How does a binder hold on to a surface that is part grease and part charge? The target here is a DUF2694 domain-containing protein from Mycobacterium sp., and its site combines helices, strands and loops, setting aliphatic and aromatic side chains among acidic and basic ones. Burying the former is rewarding, but burying the latter without a partner is costly.

Target sequence: MQTQTESPTYVESSRDGAVMVEIDSDGLVQRVQIEPEVNAEWTAEVLAERLFHLYTLAVMRARCDHLKRMNEAGADLPPSDAWPSQEQVAAYRARWVTF

The binder is a nanobody, whose three variable loops are called CDR1, CDR2 and CDR3.

Starting sequence: QVQLQESGGGLVQAGGSLRLSCAASGSGFRFVIMGWYRQAPGKEREFVATIFVVGVTLYADSVKGRFTISRDNAKNTVYLQMNSLKPEDTAVYYCAVYAIPRSPGAFPYRYWGQGTQVTVSS

Co-folded model of the target and the binder:
């Protein structure tokens, strides 16, 4: 049986999947995909803002998961500004990632 | 807090080139998107170009093929290489950055520089 030792990646996308950002667990961007129809439907300015929100949400998820792993290992740390709770991740998605 | 230092503006003849720079600093922030806007007298500020931390670039149609945006992630500095300049490119050019605090879920902010004048004479 093969165990996984690599950190996960985190993917966030628009609702139809036409715009996507993927990061590793350290917040380093691995991939950004933009389908051609987005260029016809979104201005470059709107696209830039929406990519920022997808990236931000992915980072929050990675940090949320990291906090969970530390606490499962016995660290017993509360959520903080650097380590968002699942509730904070959901609130950011609901407020900013509506596309 | 975030501070932006712009440079590189000036007077140039049509057909010439200029290179703008904007260095971003601020403990506690990661600079995800860096870009340029411009505002000519009597007009609204308009988008010029933006670059993502991984080098994805977006340009206004009016500057595609003439302007190139780039960034140096080690210096948190964004550049705008402006070639084949036209009198209609005359404007104050503003650096803009979207920064995320290292405290995730806190306020994503767009920050503006003070602007640098670019004047293209015919």
């Amino acid at each position: 049986m093969q165990t996984q030792t690599e950190s996960p990646t985190y993917v966030e996308s628009s609702r139809d999947g036409a715009v996507m950002v993927e990061i590793d667990s350290d917040g380093l961007v691995q991939r950004v995909q933009i389908e051609p129809e987005v260029n016809a439907e979104w201005t470059a300015e709107v696209l830039a803002e929406r990519l920022f929100h997808l990236y931000t949400l992915a980072v929050m998820r990675a940090r949320c998961d990291h906090l969970k792993r530390m606490n499962e290992a016995g660290a017993d740390l509360p959520p903080s500004d650097a380590w968002p709770s699942q509730e904070q991740v959901a609130a950011y998605r609901a407020r900013w990632v509506t596309f | 807090q975030v501070q932006l230092q712009e440079s590189g503006g000036g007077l140039v003849q049509a057909g010439g080139s200029l290179r703008l720079s904007c260095a971003a600093s601020g403990s506690g922030f990661r600079f995800v998107i860096m870009g340029w806007y411009r505002q000519a007298p009597g007009k609204e500020r308009e988008f010029v170009a933006t670059i993502f931390v991984v080098g994805v670039t977006l340009y206004a149609d009016s500057v595609k093929g003439r302007f190139t945006i780039s960034r140096d992630n080690a210096k948190n500095t964004v550049y705008l290489q402006m070639n084949s300049l036209k009198p209609e490119d005359t404007a104050v050019y503003y650096c803009a950055v979207y920064a995320i605090p290292r405290s995730p879920g806190a306020f994503p902010y767009r920050y503006w520089g003070q602007g640098t004048q670019v004047t293209v004479s015919s």

Residues are numbered sequentially along each chain, not by an antibody convention. All structures and outcomes here are computed predictions, and real binding may differ. Each trial makes one or more swaps in the binder and is compared with the reference, the best design up to that point, initially the starting sequence.

Trial 1 swaps V to T at position 54, in CDR2: a probable impairment in predicted binding. The valine rests against target V29, whereas the threonine variant cannot be placed reliably on the target. The two side chains are nearly the same shape, so the likely problem is a hydroxyl where a methyl met a nonpolar neighbor. The swap is dropped.

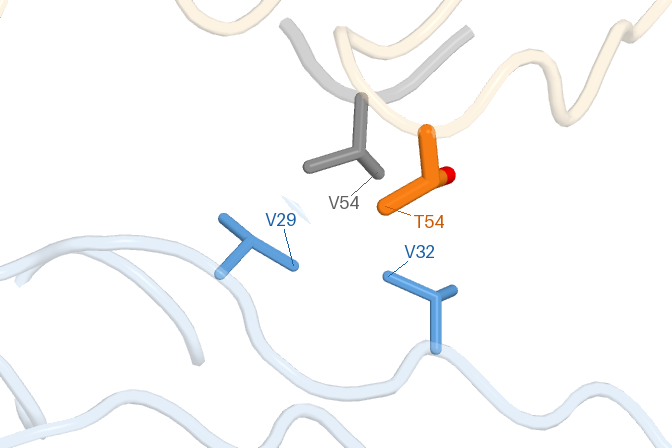
V to T at position 54 near target V29 and V32, with the old side chain gray, the new one orange and target residues blue. The close-ups each come from a single predicted structure, whose polar contacts are dashed; only those that persist from model to model count as bonds in the text.

Trial 2 combines V to H at position 54 with L to Q at position 58, and the binder is predicted to bind much less strongly. These CDR2 residues originally cover target V29 and target L47 and A48, respectively. With both made polar, no dependable binding arrangement emerges. Lost hydrophobic contact is a plausible cause, though the blame cannot be divided. Neither swap is kept.

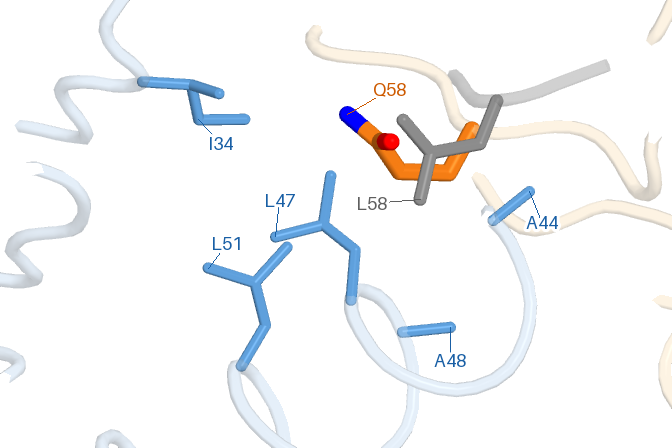
L to Q at position 58, with target I34, A44, L47, A48 and L51.

In trial 3, Y to R at position 98, in CDR3, enhances predicted affinity. Arginine lies against target F52 just as tyrosine does, and binder I100 gains contact with target Y55. Arginine can offer an aromatic ring both a hydrocarbon stem and a flat, positive tip, and that charge may also suit nearby target E49. This design becomes the reference.

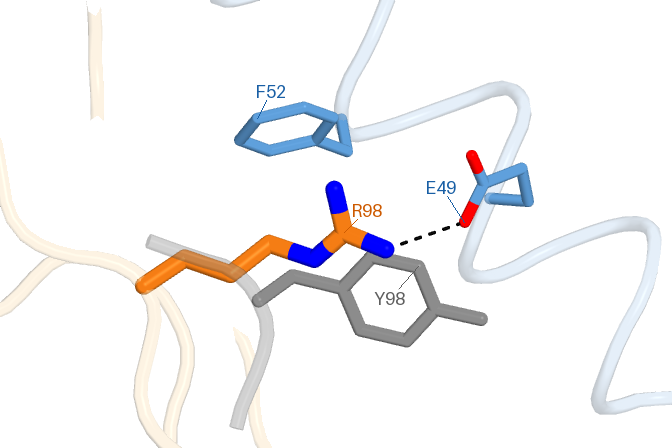
Y to R at position 98, with target E49 and F52.

Trial 4 makes R to W at position 30, in CDR1, and the computed effect on binding is strongly detrimental. The arginine donates a hydrogen bond to the backbone of target D26; tryptophan instead presses against target D26 and L28. New contact is not automatically useful, and a bulky, rigid ring may fit poorly beside this loop. The reference stands.

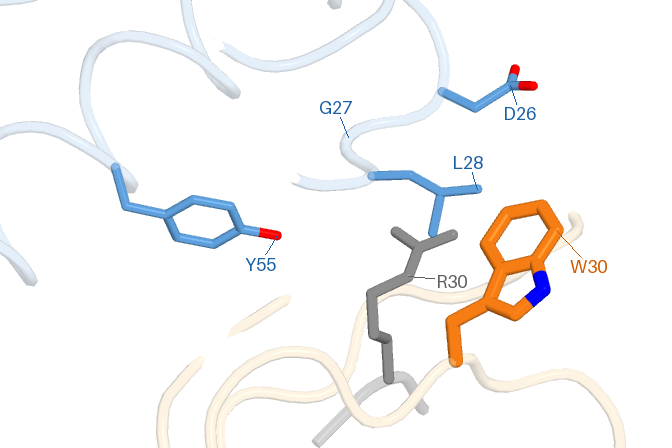
R to W at position 30, with target D26, G27, L28 and Y55.

What L to R at position 58 does to predicted binding, in trial 5, is reduce it sharply. The leucine sits on target L47 and A48, and with arginine the model finds no convincing way to dock the binder. A charge is probably hard to accommodate on this nonpolar stretch of helix, so the swap is discarded.

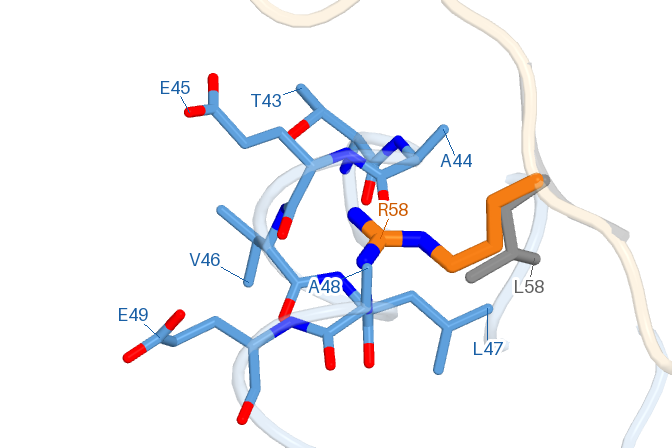
L to R at position 58, with the variant laid onto the earlier design's pose beside target residues T43 through E49.

Trial 6 pairs T to Y at position 50 with F to L at position 52, both in CDR2: a probable wash for predicted binding. Binder F52 reaches target V21, V29, V32 and Y55, while the smaller leucine meets target A48 and L51. At position 50, a threonine that only grazes target A48 becomes a tyrosine lying against target E45 and A48.

The binder shifts, bringing its R30 to target Y55 and its V32 to target F52, but losing the contacts of its V56, L58 and F107 with target V32, L47 and M60, respectively. Gains and losses appear to cancel, and the reference is unchanged.

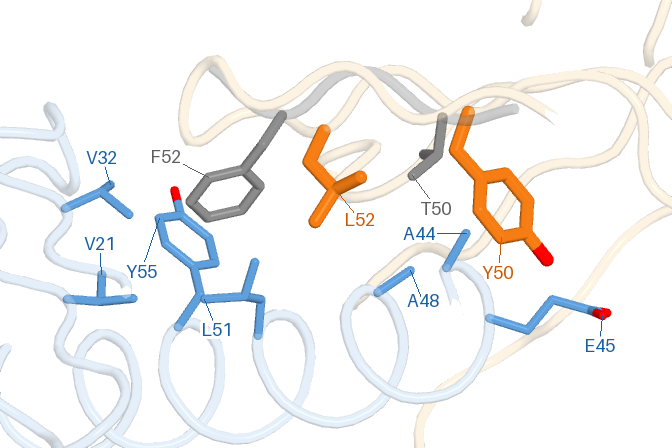
T to Y at position 50 and F to L at position 52, with target V21, V32, A44, E45, A48, L51 and Y55.

Bearing V to T at position 56, the binder of trial 7 is expected to bind far less strongly. This CDR2 valine touches target V32, on a strand, and the threonine variant has no trustworthy placement. As at position 54, a hydroxyl seems unwelcome against a target valine. The swap is set aside.

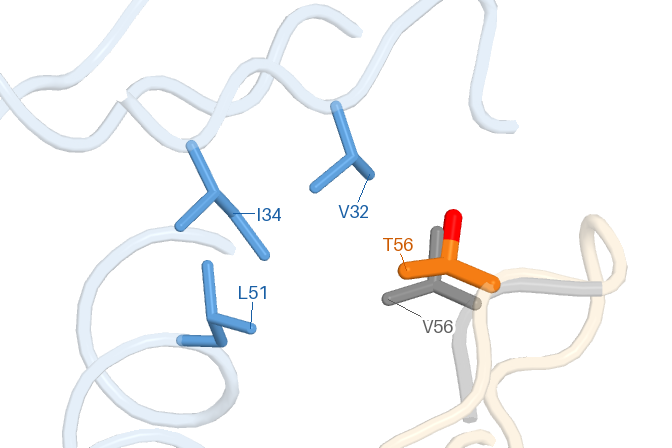
V to T at position 56, with target V32, I34 and L51.

In trial 8, F to L at position 52, made alone, greatly reduces predicted affinity. Leucine trades the ring's contacts with target V21, V29, V32 and Y55 for one with target L51. Binder V56 also leaves target V32, although binder L58 picks up target A44. Leucine is presumably too small to span this hollow, which suggests that the tyrosine at position 50 compensates for it in trial 6. The phenylalanine stays.

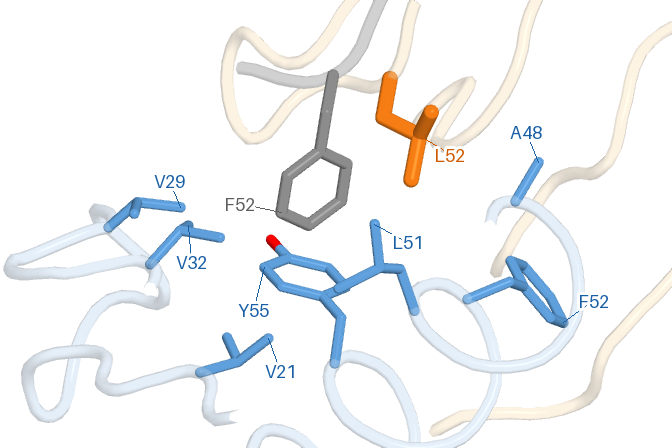
F to L at position 52, with target V21, V29, V32, A48, L51, F52 and Y55.

Trial 9 makes P to S at position 101 and G to I at position 105, both in CDR3, and the modelled effect on binding is favorable. Position 101 keeps its backbone hydrogen bond to target R63. Glycine 105 only brushes target R63 and A82, whereas isoleucine nestles against target D81, A82 and P84 and forms a main-chain hydrogen bond with A82.

Elsewhere, binder R30 engages target Y55 and binder V32 meets target F52, while binder I100 and F107 lose target Y55 and M60. A firmer hold on the target loop is a reasonable explanation, but neither swap is tested alone. Both enter the reference.

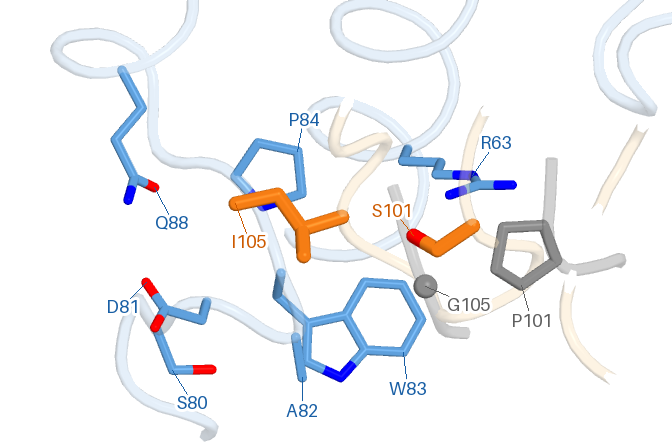
P to S at position 101 and G to I at position 105, with target R63, S80 through P84, and Q88.

Trial 10 swaps P to I at position 108, and what this does to predicted binding is weaken it greatly. Both residues touch target F52, so the local contact explains little. Among other rearrangements, binder R30, T50 and F52 lose packing on target Y55, A48 and V21, respectively. Proline restricts the backbone and may be holding CDR3 in a useful shape. It is retained.

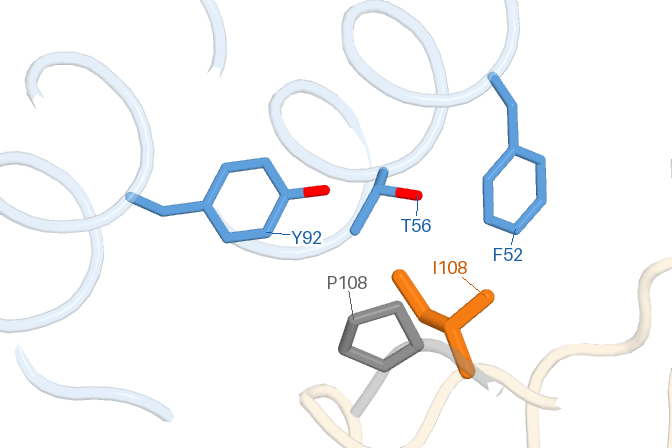
P to I at position 108, with target F52, T56 and Y92.

Trial 11 joins R to L at position 98 with S to Y at position 103: a probable impairment of predicted binding, and a large one. In the current reference, binder R98 forms a salt bridge with target E49. Leucine touches target F52 and Y55 but cannot pair with a charge, and tyrosine 103 gives up the serine's backbone hydrogen bond to target R63 without finding a lasting contact. The binder shifts, and its R30 and V32 lose target Y55 and F52. Either swap could be responsible, and both are dropped.

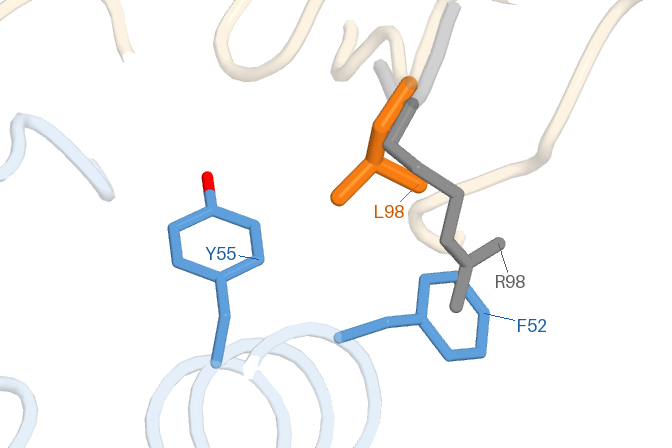
R to L at position 98, with the old binder laid onto the new pose beside target F52 and Y55.

With I to L at position 33, in CDR1, the binder of trial 12 is predicted to bind more strongly. Both isomers sit against target A48 and F52. Nearby, binder V54 replaces V53 on target V29, and binder T50 and F52 lose target A48 and V21. These contacts do not explain the gain, though leucine's different branching may simply fit better. This is the new reference.

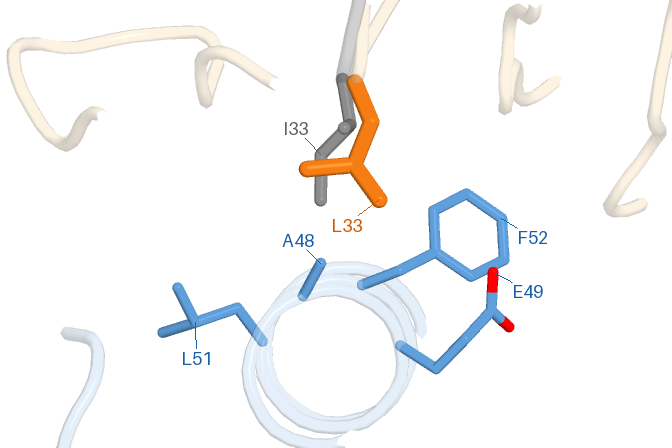
I to L at position 33, with target A48, E49, L51 and F52.

In trial 13, R to V at position 98 severely reduces predicted affinity. Valine still touches target F52, but the salt bridge and packing with target E49 disappear. The binder shifts much as in trial 11, again pulling its R30 and V32 off target Y55 and F52. Since tyrosine, leucine and valine all reach target F52, arginine's advantage probably lies in its charge and reach. It stays.

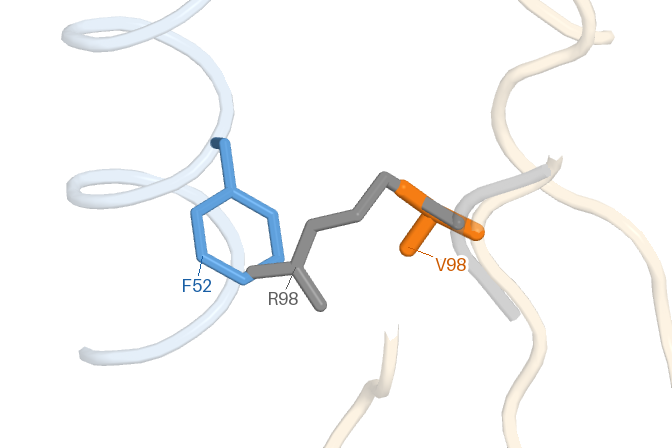
R to V at position 98, with the old binder laid onto the new pose beside target F52.

Trial 14 makes Y to F at position 59, in CDR2, and the expected effect on binding is neutral. Either ring only skims target A44, so the hydroxyl apparently contributes little at this edge of the interface. The reference keeps its tyrosine.

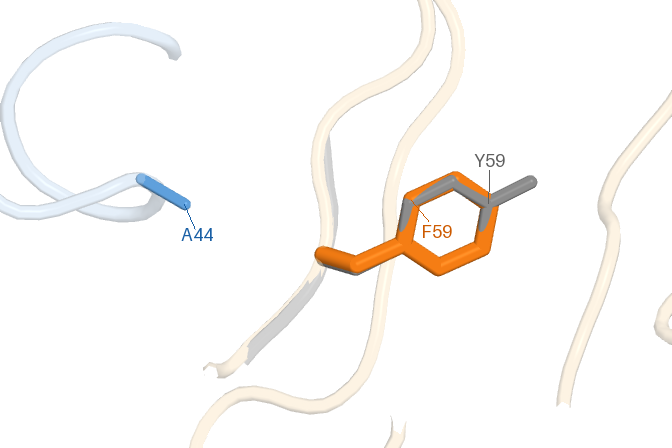
Y to F at position 59, with target A44.

Trial 15 combines L to I at position 33 with I to A at position 105, and what the pair does to predicted binding is lower it markedly. Position 33 keeps target F52 but loses A48. Alanine 105 gives up the main-chain hydrogen bond to target A82 and the packing on A82, W83 and P84, and merely grazes target M60. Binder S103 and P104 also lose target R63 and W83. CDR3 seems to have let go of the target loop, although undoing trial 12 may contribute too. Neither swap is kept.

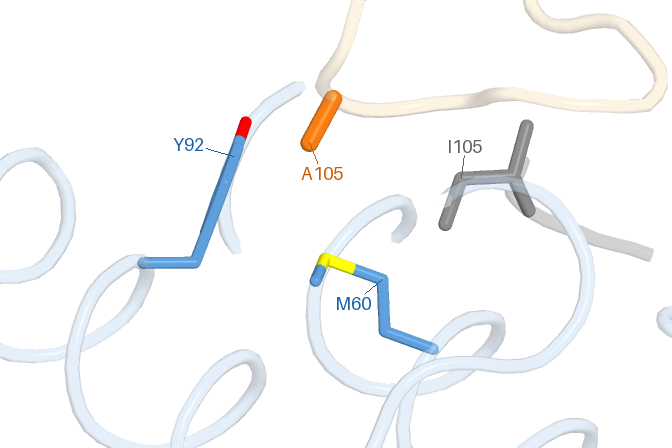
I to A at position 105, with the old binder laid onto the new pose beside target M60 and Y92.

Trial 16 pairs R to K at position 30 with I to W at position 105: probably a wash in predicted binding. Lysine lacks the arginine's hydrogen bonds to target Y55 and the backbone of D26 and G27. Tryptophan spreads over target M60, D81, W83, P84 and Q88, and its main-chain hydrogen bond goes to D81 instead of A82. Binder S103 and P104 again lose target R63 and W83. The broader contact may offset these losses, and the reference holds.

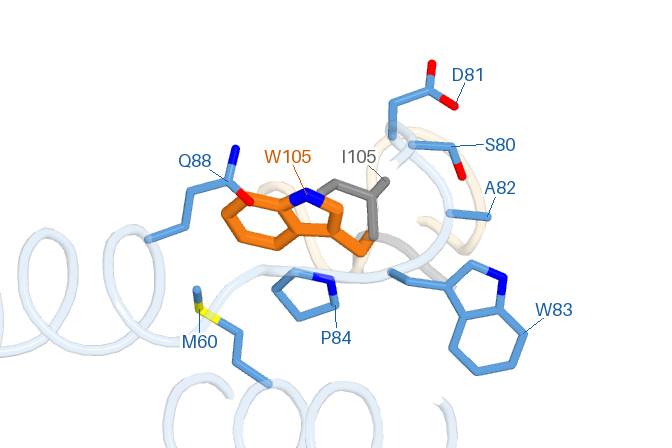
I to W at position 105, with target M60, S80 through P84, and Q88.

Bearing R to I at position 30, the binder of trial 17 is predicted to bind with about the same strength. Isoleucine drops the arginine's hydrogen bonds and only brushes target Y55 and R63, while binder I100 regains target Y55. Those bonds therefore look dispensable, which points toward bulk as the trouble with tryptophan in trial 4. The swap is not adopted.

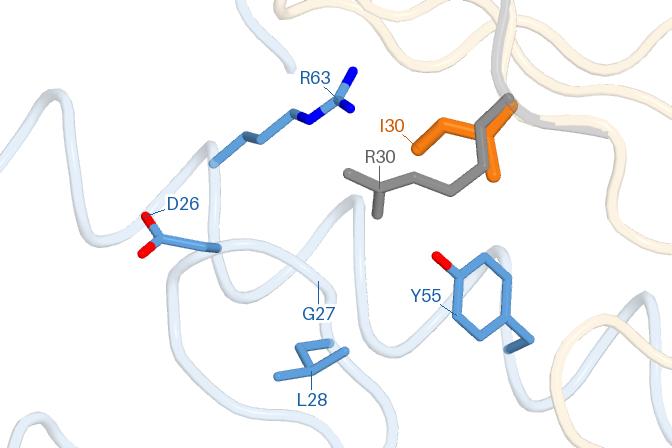
R to I at position 30, with target D26, G27, L28, Y55 and R63.

In trial 18, S to T at position 101 together with I to N at position 105 is roughly neutral for predicted affinity. Position 101 goes from a faint contact with target R63 to nothing persistent. Asparagine loses the isoleucine's packing, but keeps the main-chain hydrogen bond to target A82 and adds a hydrogen bond to the backbone of target D81. Polar bonding can apparently stand in for hydrophobic contact here. The reference is unchanged.

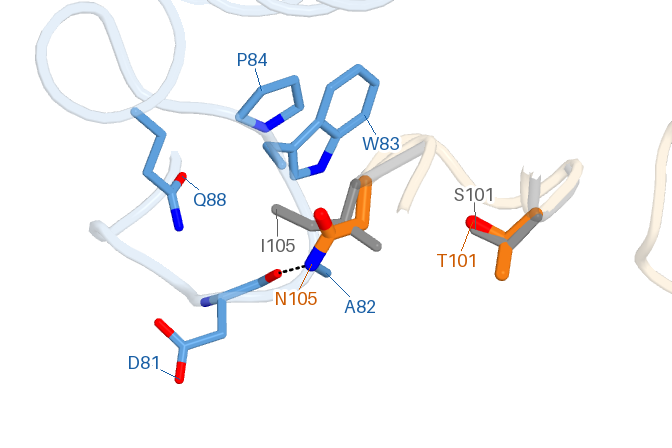
S to T at position 101 and I to N at position 105, with target D81, A82, W83, P84 and Q88.

The best design overall is that of trial 12, carrying I to L at position 33, Y to R at position 98, P to S at position 101 and G to I at position 105. Its interface is modelled with confidence, and its predicted binding is far better than that of the start.

Final sequence: QVQLQESGGGLVQAGGSLRLSCAASGSGFRFVLMGWYRQAPGKEREFVATIFVVGVTLYADSVKGRFTISRDNAKNTVYLQMNSLKPEDTAVYYCAVRAISRSPIAFPYRYWGQGTQVTVSS

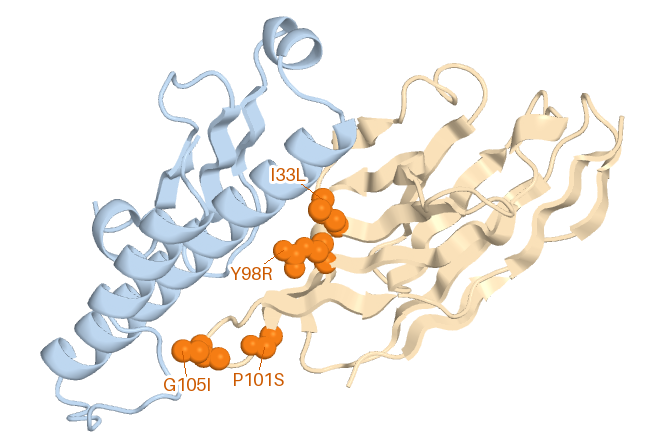
The final complex, with the target pale blue, the binder pale orange and side chains that differ from the start as orange spheres.

For this target, the predictions favor a nonpolar CDR2 surface: valines at binder positions 54 and 56 against target V29 and V32, leucine at 58 on target L47 and A48, and phenylalanine at 52 bridging strand and helix. Around target F52, they favor binder L33, P108 and R98, the last also pairing with target E49, as binder R110 does. At position 105, they favor a residue that keeps the main chain bonded to target D81 or A82; isoleucine, tryptophan and asparagine all do so, each tested alongside another swap. Positions 30 and 59 appear more forgiving.

The predictions disfavor polar or charged side chains at binder positions 54, 56 and 58, shrinking 52 without compensation, uncharged residues at 98, isoleucine in place of proline at 108, tryptophan at 30 and, less certainly, very small residues at 105.